# A nanobody at the helical surface of Sco4008

The starting nanobody covered a largely helical surface of Sco4008, a Streptomyces transcriptional repressor, where leucines and aromatic side chains lay among charged residues. All structures and binding effects described here came from computation, and none was measured in an experiment.

Target sequence: MIDRVLDVGAETVPFDAEDIPGVAGQIFDNLIAHPDLMRLLSWKLLERPGATDQEVATYTAKTTAVAAAQEQGRVEPELGPEDLVAFVLALTQAWFSLTGGMSPTSGSDPWSTRRLARHRDAVVDAVRQITTPHR

Starting binder sequence: QVQLQESGGGLVQPGGSLRLSCAASGRTISTYDMSWFRQAPGKEREFVAVALWSGGYTFYADSVQGRFTVSRDDAKNTVYLQMNSLKPEDTAVYYCAILLFDFFAGSPDYWGQGTQVTVSA

Structure prediction before any mutation:
């Protein structure tokens, strides 16, 4: 019997609605570590006939957790929980979508360790801005 | 709860072939994307192949494209990996897994114990 748990593209990292910026950093790190999974993700988004029941269930659990954190005043409530989750996912993937088809324009390798670390910080910061309560 | 058991690993010469099997129990695989991953000593697990639950779609890592074929037999609740033209760099423990695209980490996956494939030069 198999007891081991592993997320696609990552070791087990708990979802934490109280630290969504930290979760976004981990998602980015996992995508960097598994480039074949990023290619598969892009392909599935274009060709997929539909989400599996398990994928729907995990998504729903996360949007429910975000909604609970919003009700408690710990996460910005202006965006609906589904929209917030969608934006976080888009931010973590943006570099792969944009730079996969572009040549470097500044003489820097967009895939260098330094450039990726700088982008990771920008993703975490952007997610913090949309998840931190403003009122 | 799903249980996955891989079999069919072994020692093979370069250029040889093996067929791996992954028998699932506890649930039918008919609505799951079924995948193979592998892990060589000292390396992280890497994606090898997936057979999506519908449409006959399959997808492969670049390193195995054209040499490996994933298939599924939902009536037997079993997934296969046909590995041809094997190379020493294919040496790894091969794992069967339910592929779950969870963009937020921490969701449970179902994962086999693995089967050793050794390609000796």
């Amino acid at each position: 019997m198999i007891d081991r748990v592993l997320d696609v593209g990552a070791e087990t990292v708990p979802f934490d609605a109280e630290d969504i910026p930290g979760v976004a950093g981990q998602i980015f790190d996992n995508l960097i570590a598994h480039p074949d999974l990023m290619r598969l993700l892009s392909w599935k988004l274009l060709e997929r006939p539909g989400a599996t029941d398990q994928e729907v269930a995990t998504y729903t659990a996360k949007t429910t957790a975000v909604a609970a954190a919003q009700e408690q005043g710990r996460v910005e409530p202006e965006l609906g929980p589904e929209d917030l989750v969608a934006f976080v996912l888009a931010l973590t993937q943006a570099w792969f979508s944009l730079t996969g088809g572009m040549s470097p324009t500044s003489g820097s390798d967009p895939w260098s360790t330094r450039r990726l670390a700088r982008h990771r910080d920008a993703v975490v910061d952007a997610v913090r801005q949309i998840t931190t309560p403003h009122r | 709860q799903v249980q996955l058991q891989e079999s069919g690993g072994g020692l093979v010469q370069p250029g040889g072939s093996l067929r791996l099997s992954c028998a699932a129990s506890g649930r039918t695989i008919s609505t799951y994307d079924m995948s193979w991953f592998r892990q060589a000593p000292g390396k992280e697990r890497e994606f090898v192949a997936v057979a999506l639950w519908s449409g006959g779609y399959t997808f492969y890592a670049d390193s195995v494209q054209g040499r490996f074929t994933v298939s599924r037999d939902d009536a037997k609740n079993t997934v296969y990996l046909q590995m041809n033209s094997l190379k020493p760099e294919d040496t790894a423990v091969y794992y069967c897994a339910i592929l779950l695209f969870d963009f937020f980490a921490g969701s449970p996956d179902y994962w086999g114990q693995g089967t050793q494939v050794t390609v000796s030069a």

Numbering ran sequentially along each chain, without antibody conventions. The binder's CDR2 and framework lay over target D36 to W43, while its CDR3 phenylalanines reached target I27, L41, V85 and L89. Each variant was built on the running best, initially this starting design.

## P108K

With P108K in CDR3, the binder was predicted to underperform the running best. The proline had made no lasting target contact, and the lysine variant could not be placed reliably, so contacts offered no explanation. It was dropped.

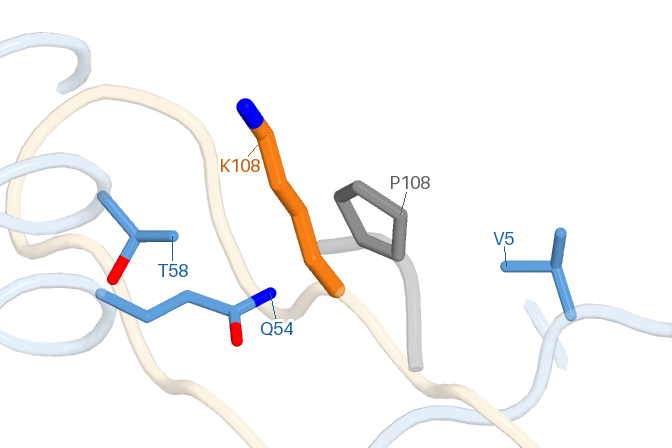
P108K overlaid on the earlier pose near target V5, Q54 and T58, with the old side chain gray, the new one orange and target residues blue. These views use one predicted model apiece and draw its polar contacts as dashes; the text counts only contacts that most of the models share.

## L99I, L100K and F103S

The predicted consequence of L99I, L100K and F103S for complex formation was a loss. In CDR3, L99 had grazed target L40, L100 had rested against target Q54 and E55, and F103 against target L41 and L89. No dependable pose emerged. Removing hydrophobic surface may have hurt, though no single replacement could be blamed, and none was kept.

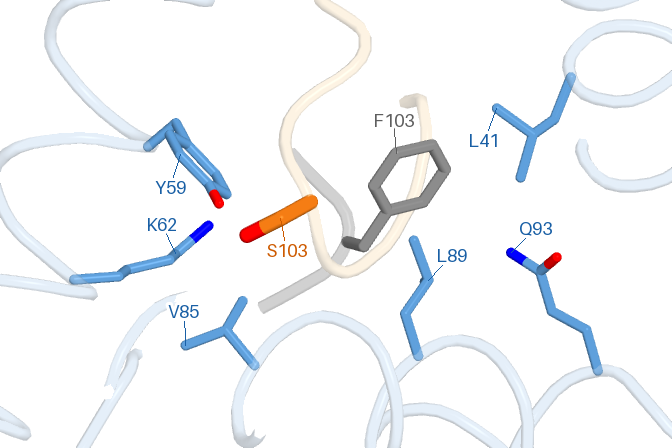
F103S among target L41, Y59, V85 and L89.

## P108Y

With P108Y, modelled binding went down, and the starting design stayed. Tyrosine, like lysine, left the complex without a trustworthy pose. Since the proline had no steady partner, its rigid ring may have helped by shaping CDR3.

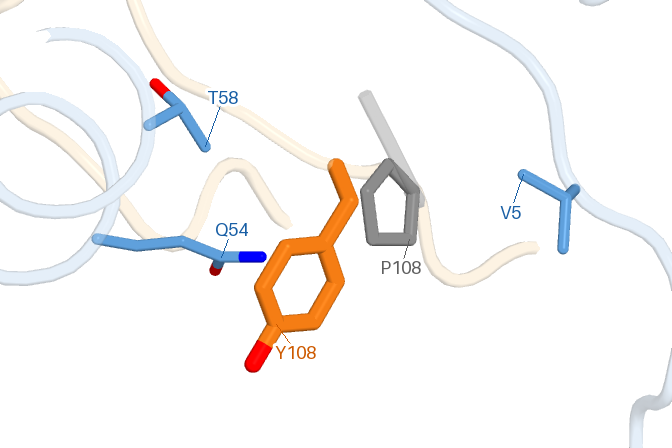
P108Y overlaid on the earlier pose near target V5, Q54 and T58.

## Y57S and G106L

The binder bearing Y57S and G106L was predicted to engage the target more tightly, and became the running best. In CDR2, S57 kept the tyrosine's contact with target W43 and added a hydrogen bond to target E47. In CDR3, position 106 exchanged a faint contact with target V13 for one with V8. The pose shifted, moving binder V50 from target L40 to W43. The new hydrogen bond plausibly helped, but the two replacements were not separated.

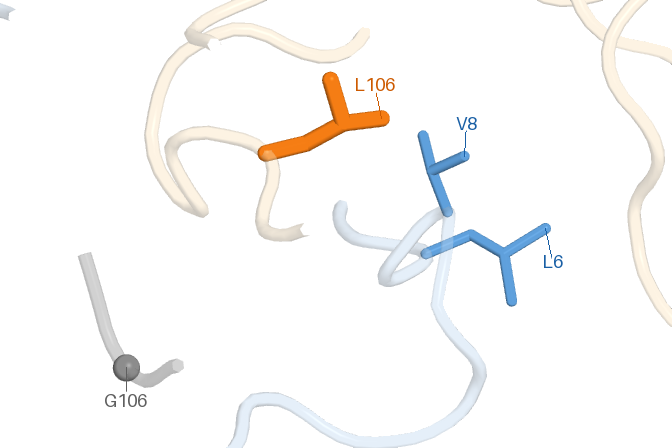
G106L near target L6 and V8, with the old binder overlaid on the new pose.

## T31D, W53S and L100I

T31D, W53S and L100I were flagged for a large predicted affinity gain, and all were carried forward. In CDR2, the bulky W53 had only skimmed target R48 and T52, whereas serine hydrogen-bonded to R48. D31 in CDR1 came within light reach of target Q54, and I100 kept Q54 while releasing E55. The pose moved again. A small hydroxyl seemed to suit this charged patch, although the credit belonged to the set.

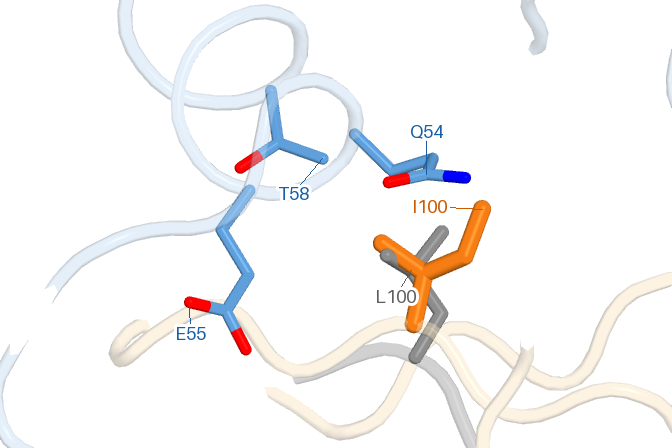
L100I beside target Q54, E55 and T58.

## A105G

Assessed alone, A105G was predicted to outperform the running best, and was kept. This CDR3 alanine had lacked a steady partner; glycine brushed target A10, T12, L37 and L41. Nearby, binder D102 gained a hydrogen bond to target T12. Losing the methyl group probably let CDR3 settle closer to that target loop.

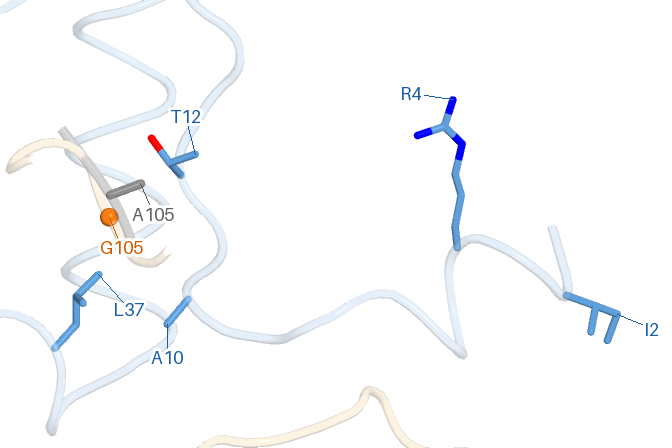
A105G near target A10, T12 and L37.

## D33E

For complex formation, D33E meant a large predicted loss, and it was discarded. The CDR1 aspartate had formed a salt bridge with target R48, despite the like charge of target E55 nearby. Glutamate lost that bridge and only grazed target T52. The charge was unchanged, so the extra methylene apparently put it in the wrong place.

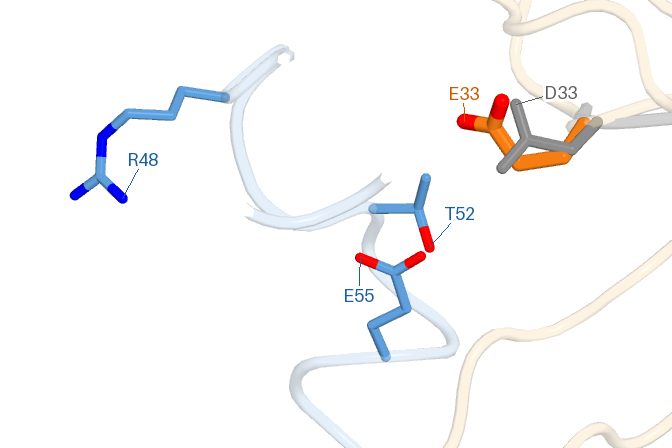
D33E with target R48, T52 and E55.

## T58Y, F101H and F104I

Computed binding fell steeply with T58Y, F101H and F104I, which were not retained. Binder position 58 remained at the fringe of target W43. F101 had lain against target L40, K44 and E55; histidine kept E55 and reached L41 but left the others. F104 had spanned target I27, K62, V85 and L89, of which isoleucine held only I27. The pose shifted, and reduced hydrophobic coverage in CDR3 was a likely cause.

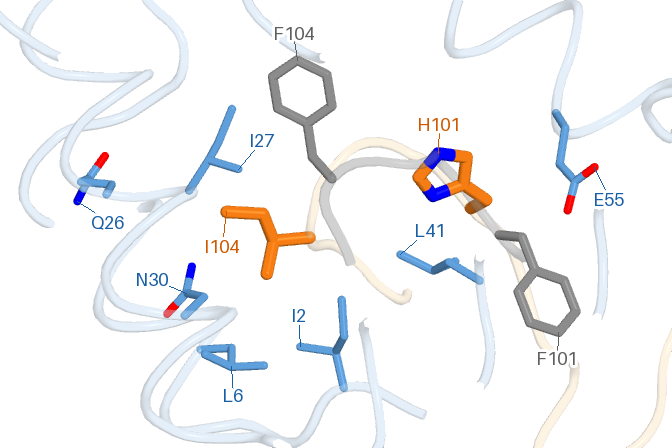
F104I and F101H with target I27, L41 and E55, with the old binder overlaid on the new pose.

## D102N and S107D

The variant bearing D102N and S107D was expected to bind far less tightly than the running best, and was set aside. Asparagine preserved the hydrogen bond to target T12 but, being neutral, gave up the salt bridge with target K62. D107 sat only loosely by target T12 and T58. An acid elsewhere in CDR3 did not appear to make up for the lost charge pair.

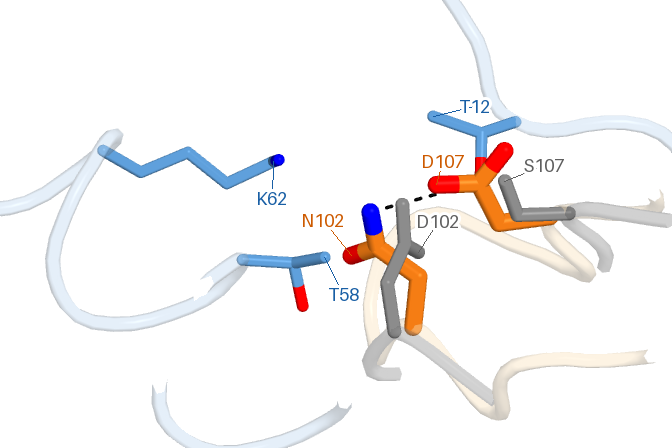
D102N and S107D near target T12, T58 and K62.

## F101R, F103M and F104Y

The flag on F101R, F103M and F104Y was a large predicted affinity loss, so the running best stood. R101 left target L40 and K44, forming a salt bridge with E55 and hydrogen bonds to the P49 and G50 backbone. In the shifted pose, M103 took over much of F104's hydrophobic site, while Y104 hydrogen-bonded to the backbone of target F15. The new polar bonds may not have repaid the cost of displacing the phenyl rings.

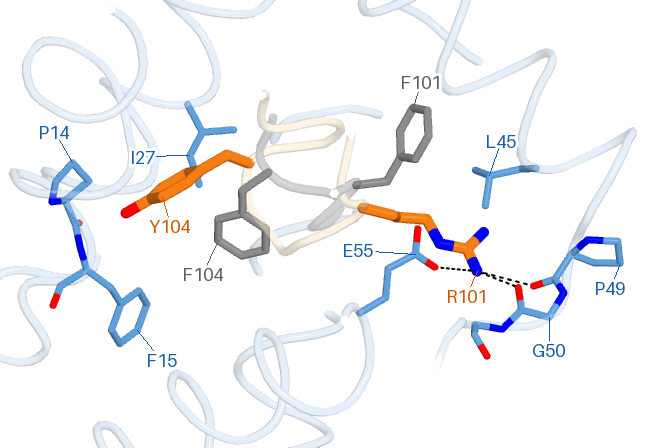
F104Y and F101R with target F15, I27, P49, G50 and E55.

## S53A, I100K and F101I

On assessment, S53A, I100K and F101I were predicted to underperform the running best by a wide margin, and were dropped. Alanine had no hydroxyl to bond with target R48. K100 still lay against target Q54, and I101 retained target L40 and K44 but lost E55. Binder D102 also let go of target T12. Any of these changes could have contributed.

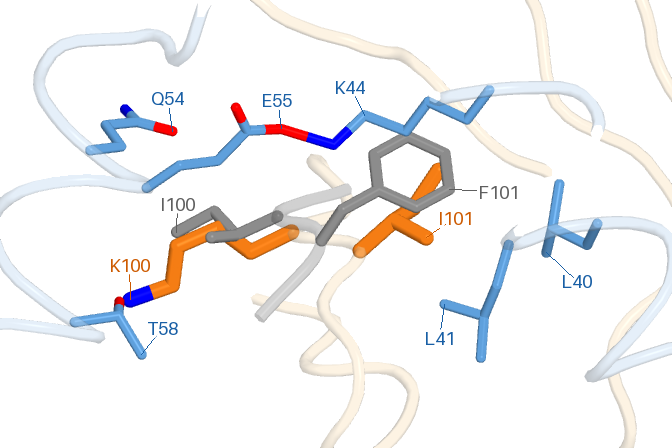
F101I and I100K near target L40, K44, Q54 and E55.

## L52D, F101N and L106K

L52D, F101N and L106K brought a large modelled loss in complex formation and were rejected. In the running best, L106 had come to lie against target A10, L37 and L40, with backbone hydrogen bonds to A10 and T12. In the altered pose, lysine met only target P14. N101 lost target L40, while D52 in CDR2 kept target W43 and reached R48. Polar groups seemed poorly suited to covering the target's leucines.

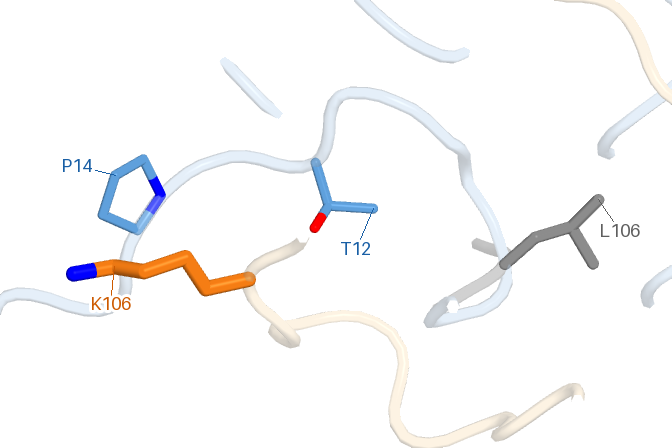
L106K near target T12 and P14, with the old binder overlaid on the new pose.

## V50T and D102S

Predicted binding dropped sharply with V50T and D102S, and neither was kept. As the pose shifted, binder position 50 moved from target W43 to L40. S102 lost both the hydrogen bond to target T12 and the salt bridge with K62, merely brushing target T58. This again suggested a need for aspartate, though position 102 was never changed alone.

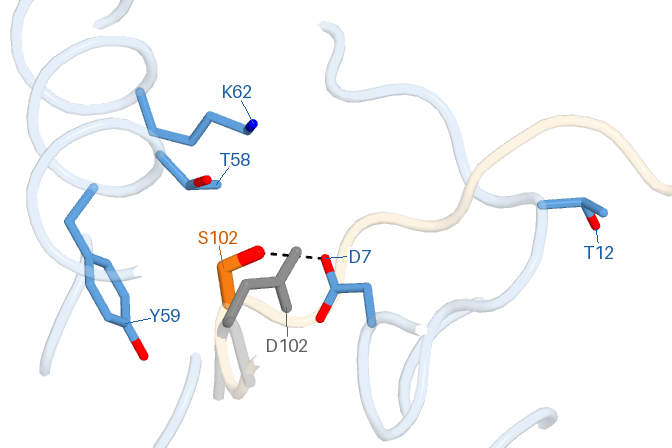
D102S near target T12, T58 and K62.

## L52F

The binder bearing L52F was predicted to hold the target much less tightly than the running best, so leucine stayed. Both side chains touched target W43. Elsewhere, binder D33 lost its bridge to target R48, and framework F37 and E44 lost target V8 and G9. The larger ring may have nudged the binder out of register.

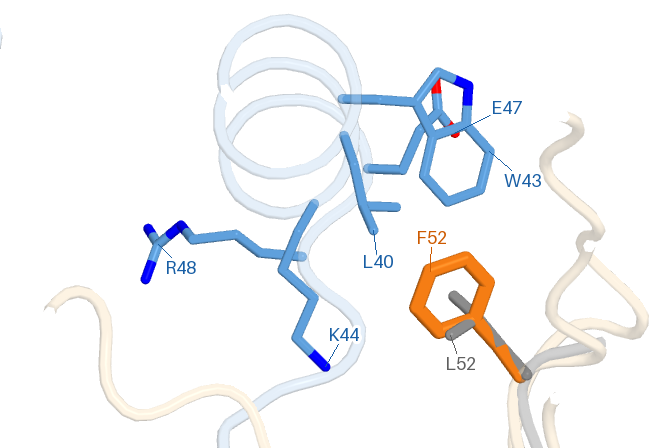
L52F beside target W43, K44, E47 and R48.

## D33E and F59L

D33E with F59L drew a flag for a large computed affinity loss, and the pair was discarded. Binder E33 again missed target R48, this time grazing K44. In CDR2, leucine kept the phenylalanine's contacts with target R39, L40 and W43. D33E had already been costly alone, so the leucine's share was unclear.

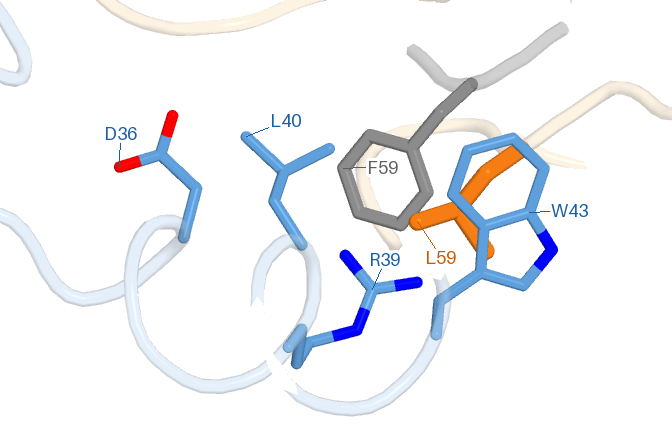
F59L with target D36, R39, L40 and W43.

## F59L

Assessed by itself, F59L was predicted to fall far short of the running best, and was not adopted. Leucine held target L40 and W43 but lost R39, and binder D62 parted from target D36. Because the R39 contact had survived in the paired variant, the better inference was that a broad, flat ring fitted this patch more fully.

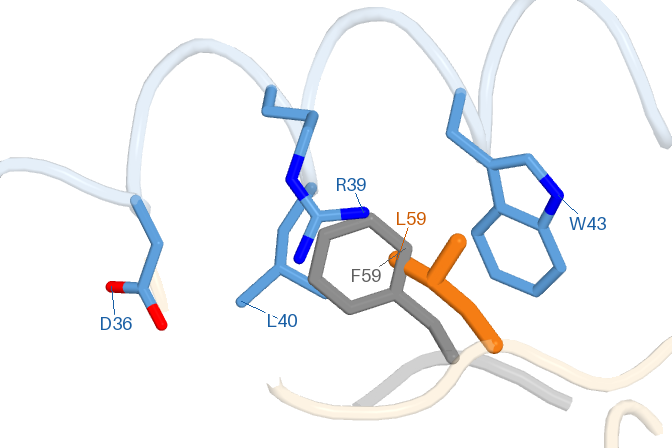
F59L near target D36, R39, L40 and W43.

## F103Y

The predicted effect of F103Y on complex formation was a gain, and it became the running best. Phenylalanine had touched target L89, whereas tyrosine lay against target E55 and Y59. Its hydroxyl may have suited these more polar neighbours, but no new hydrogen bond appeared to explain the gain.

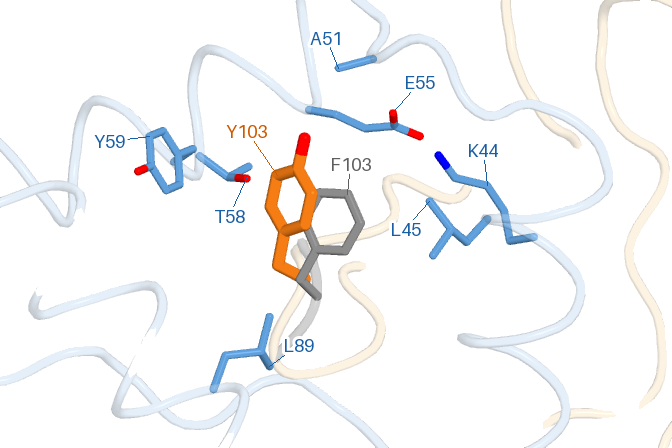
F103Y among target E55, Y59 and L89.

## The resulting design

The best design overall carried T31D, W53S, Y57S, L100I, F103Y, A105G and G106L. It was predicted to bind far better than the starting nanobody, with a confidently modelled interface.

Final binder sequence: QVQLQESGGGLVQPGGSLRLSCAASGRTISDYDMSWFRQAPGKEREFVAVALSSGGSTFYADSVQGRFTVSRDDAKNTVYLQMNSLKPEDTAVYYCAILIFDYFGLSPDYWGQGTQVTVSA

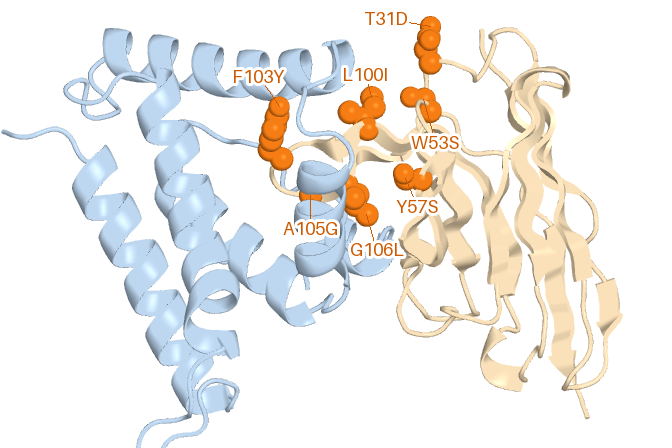
The whole final complex, with the target pale blue, the binder pale orange and side chains that differ from the start as orange spheres.

## What the target wanted from a binder

The predictions favored aromatic cover for the target's helices: binder F59 over R39, L40 and W43; F101 over L40, K44 and E55; F104 against F15, I27, V85 and L89; and Y103 against E55 and Y59. The evidence for F101 and F104 came only from combined replacements.

At the charged patches, they favored short polar side chains. Binder D33 paired with target R48 and D102 with K62, while S53 and S57, each introduced alongside other changes, hydrogen-bonded to target R48 and E47. Along the target loop from V8 to T12, they favored a compact G105 followed by L106, with the binder's framework alongside.

The changes to avoid, on these predictions, were lengthening binder D33, enlarging L52, shrinking F59 and, as tested on the starting design, replacing P108. Variants that neutralized D102 or exchanged F101 or F104 also fared poorly, even when they made new polar bonds.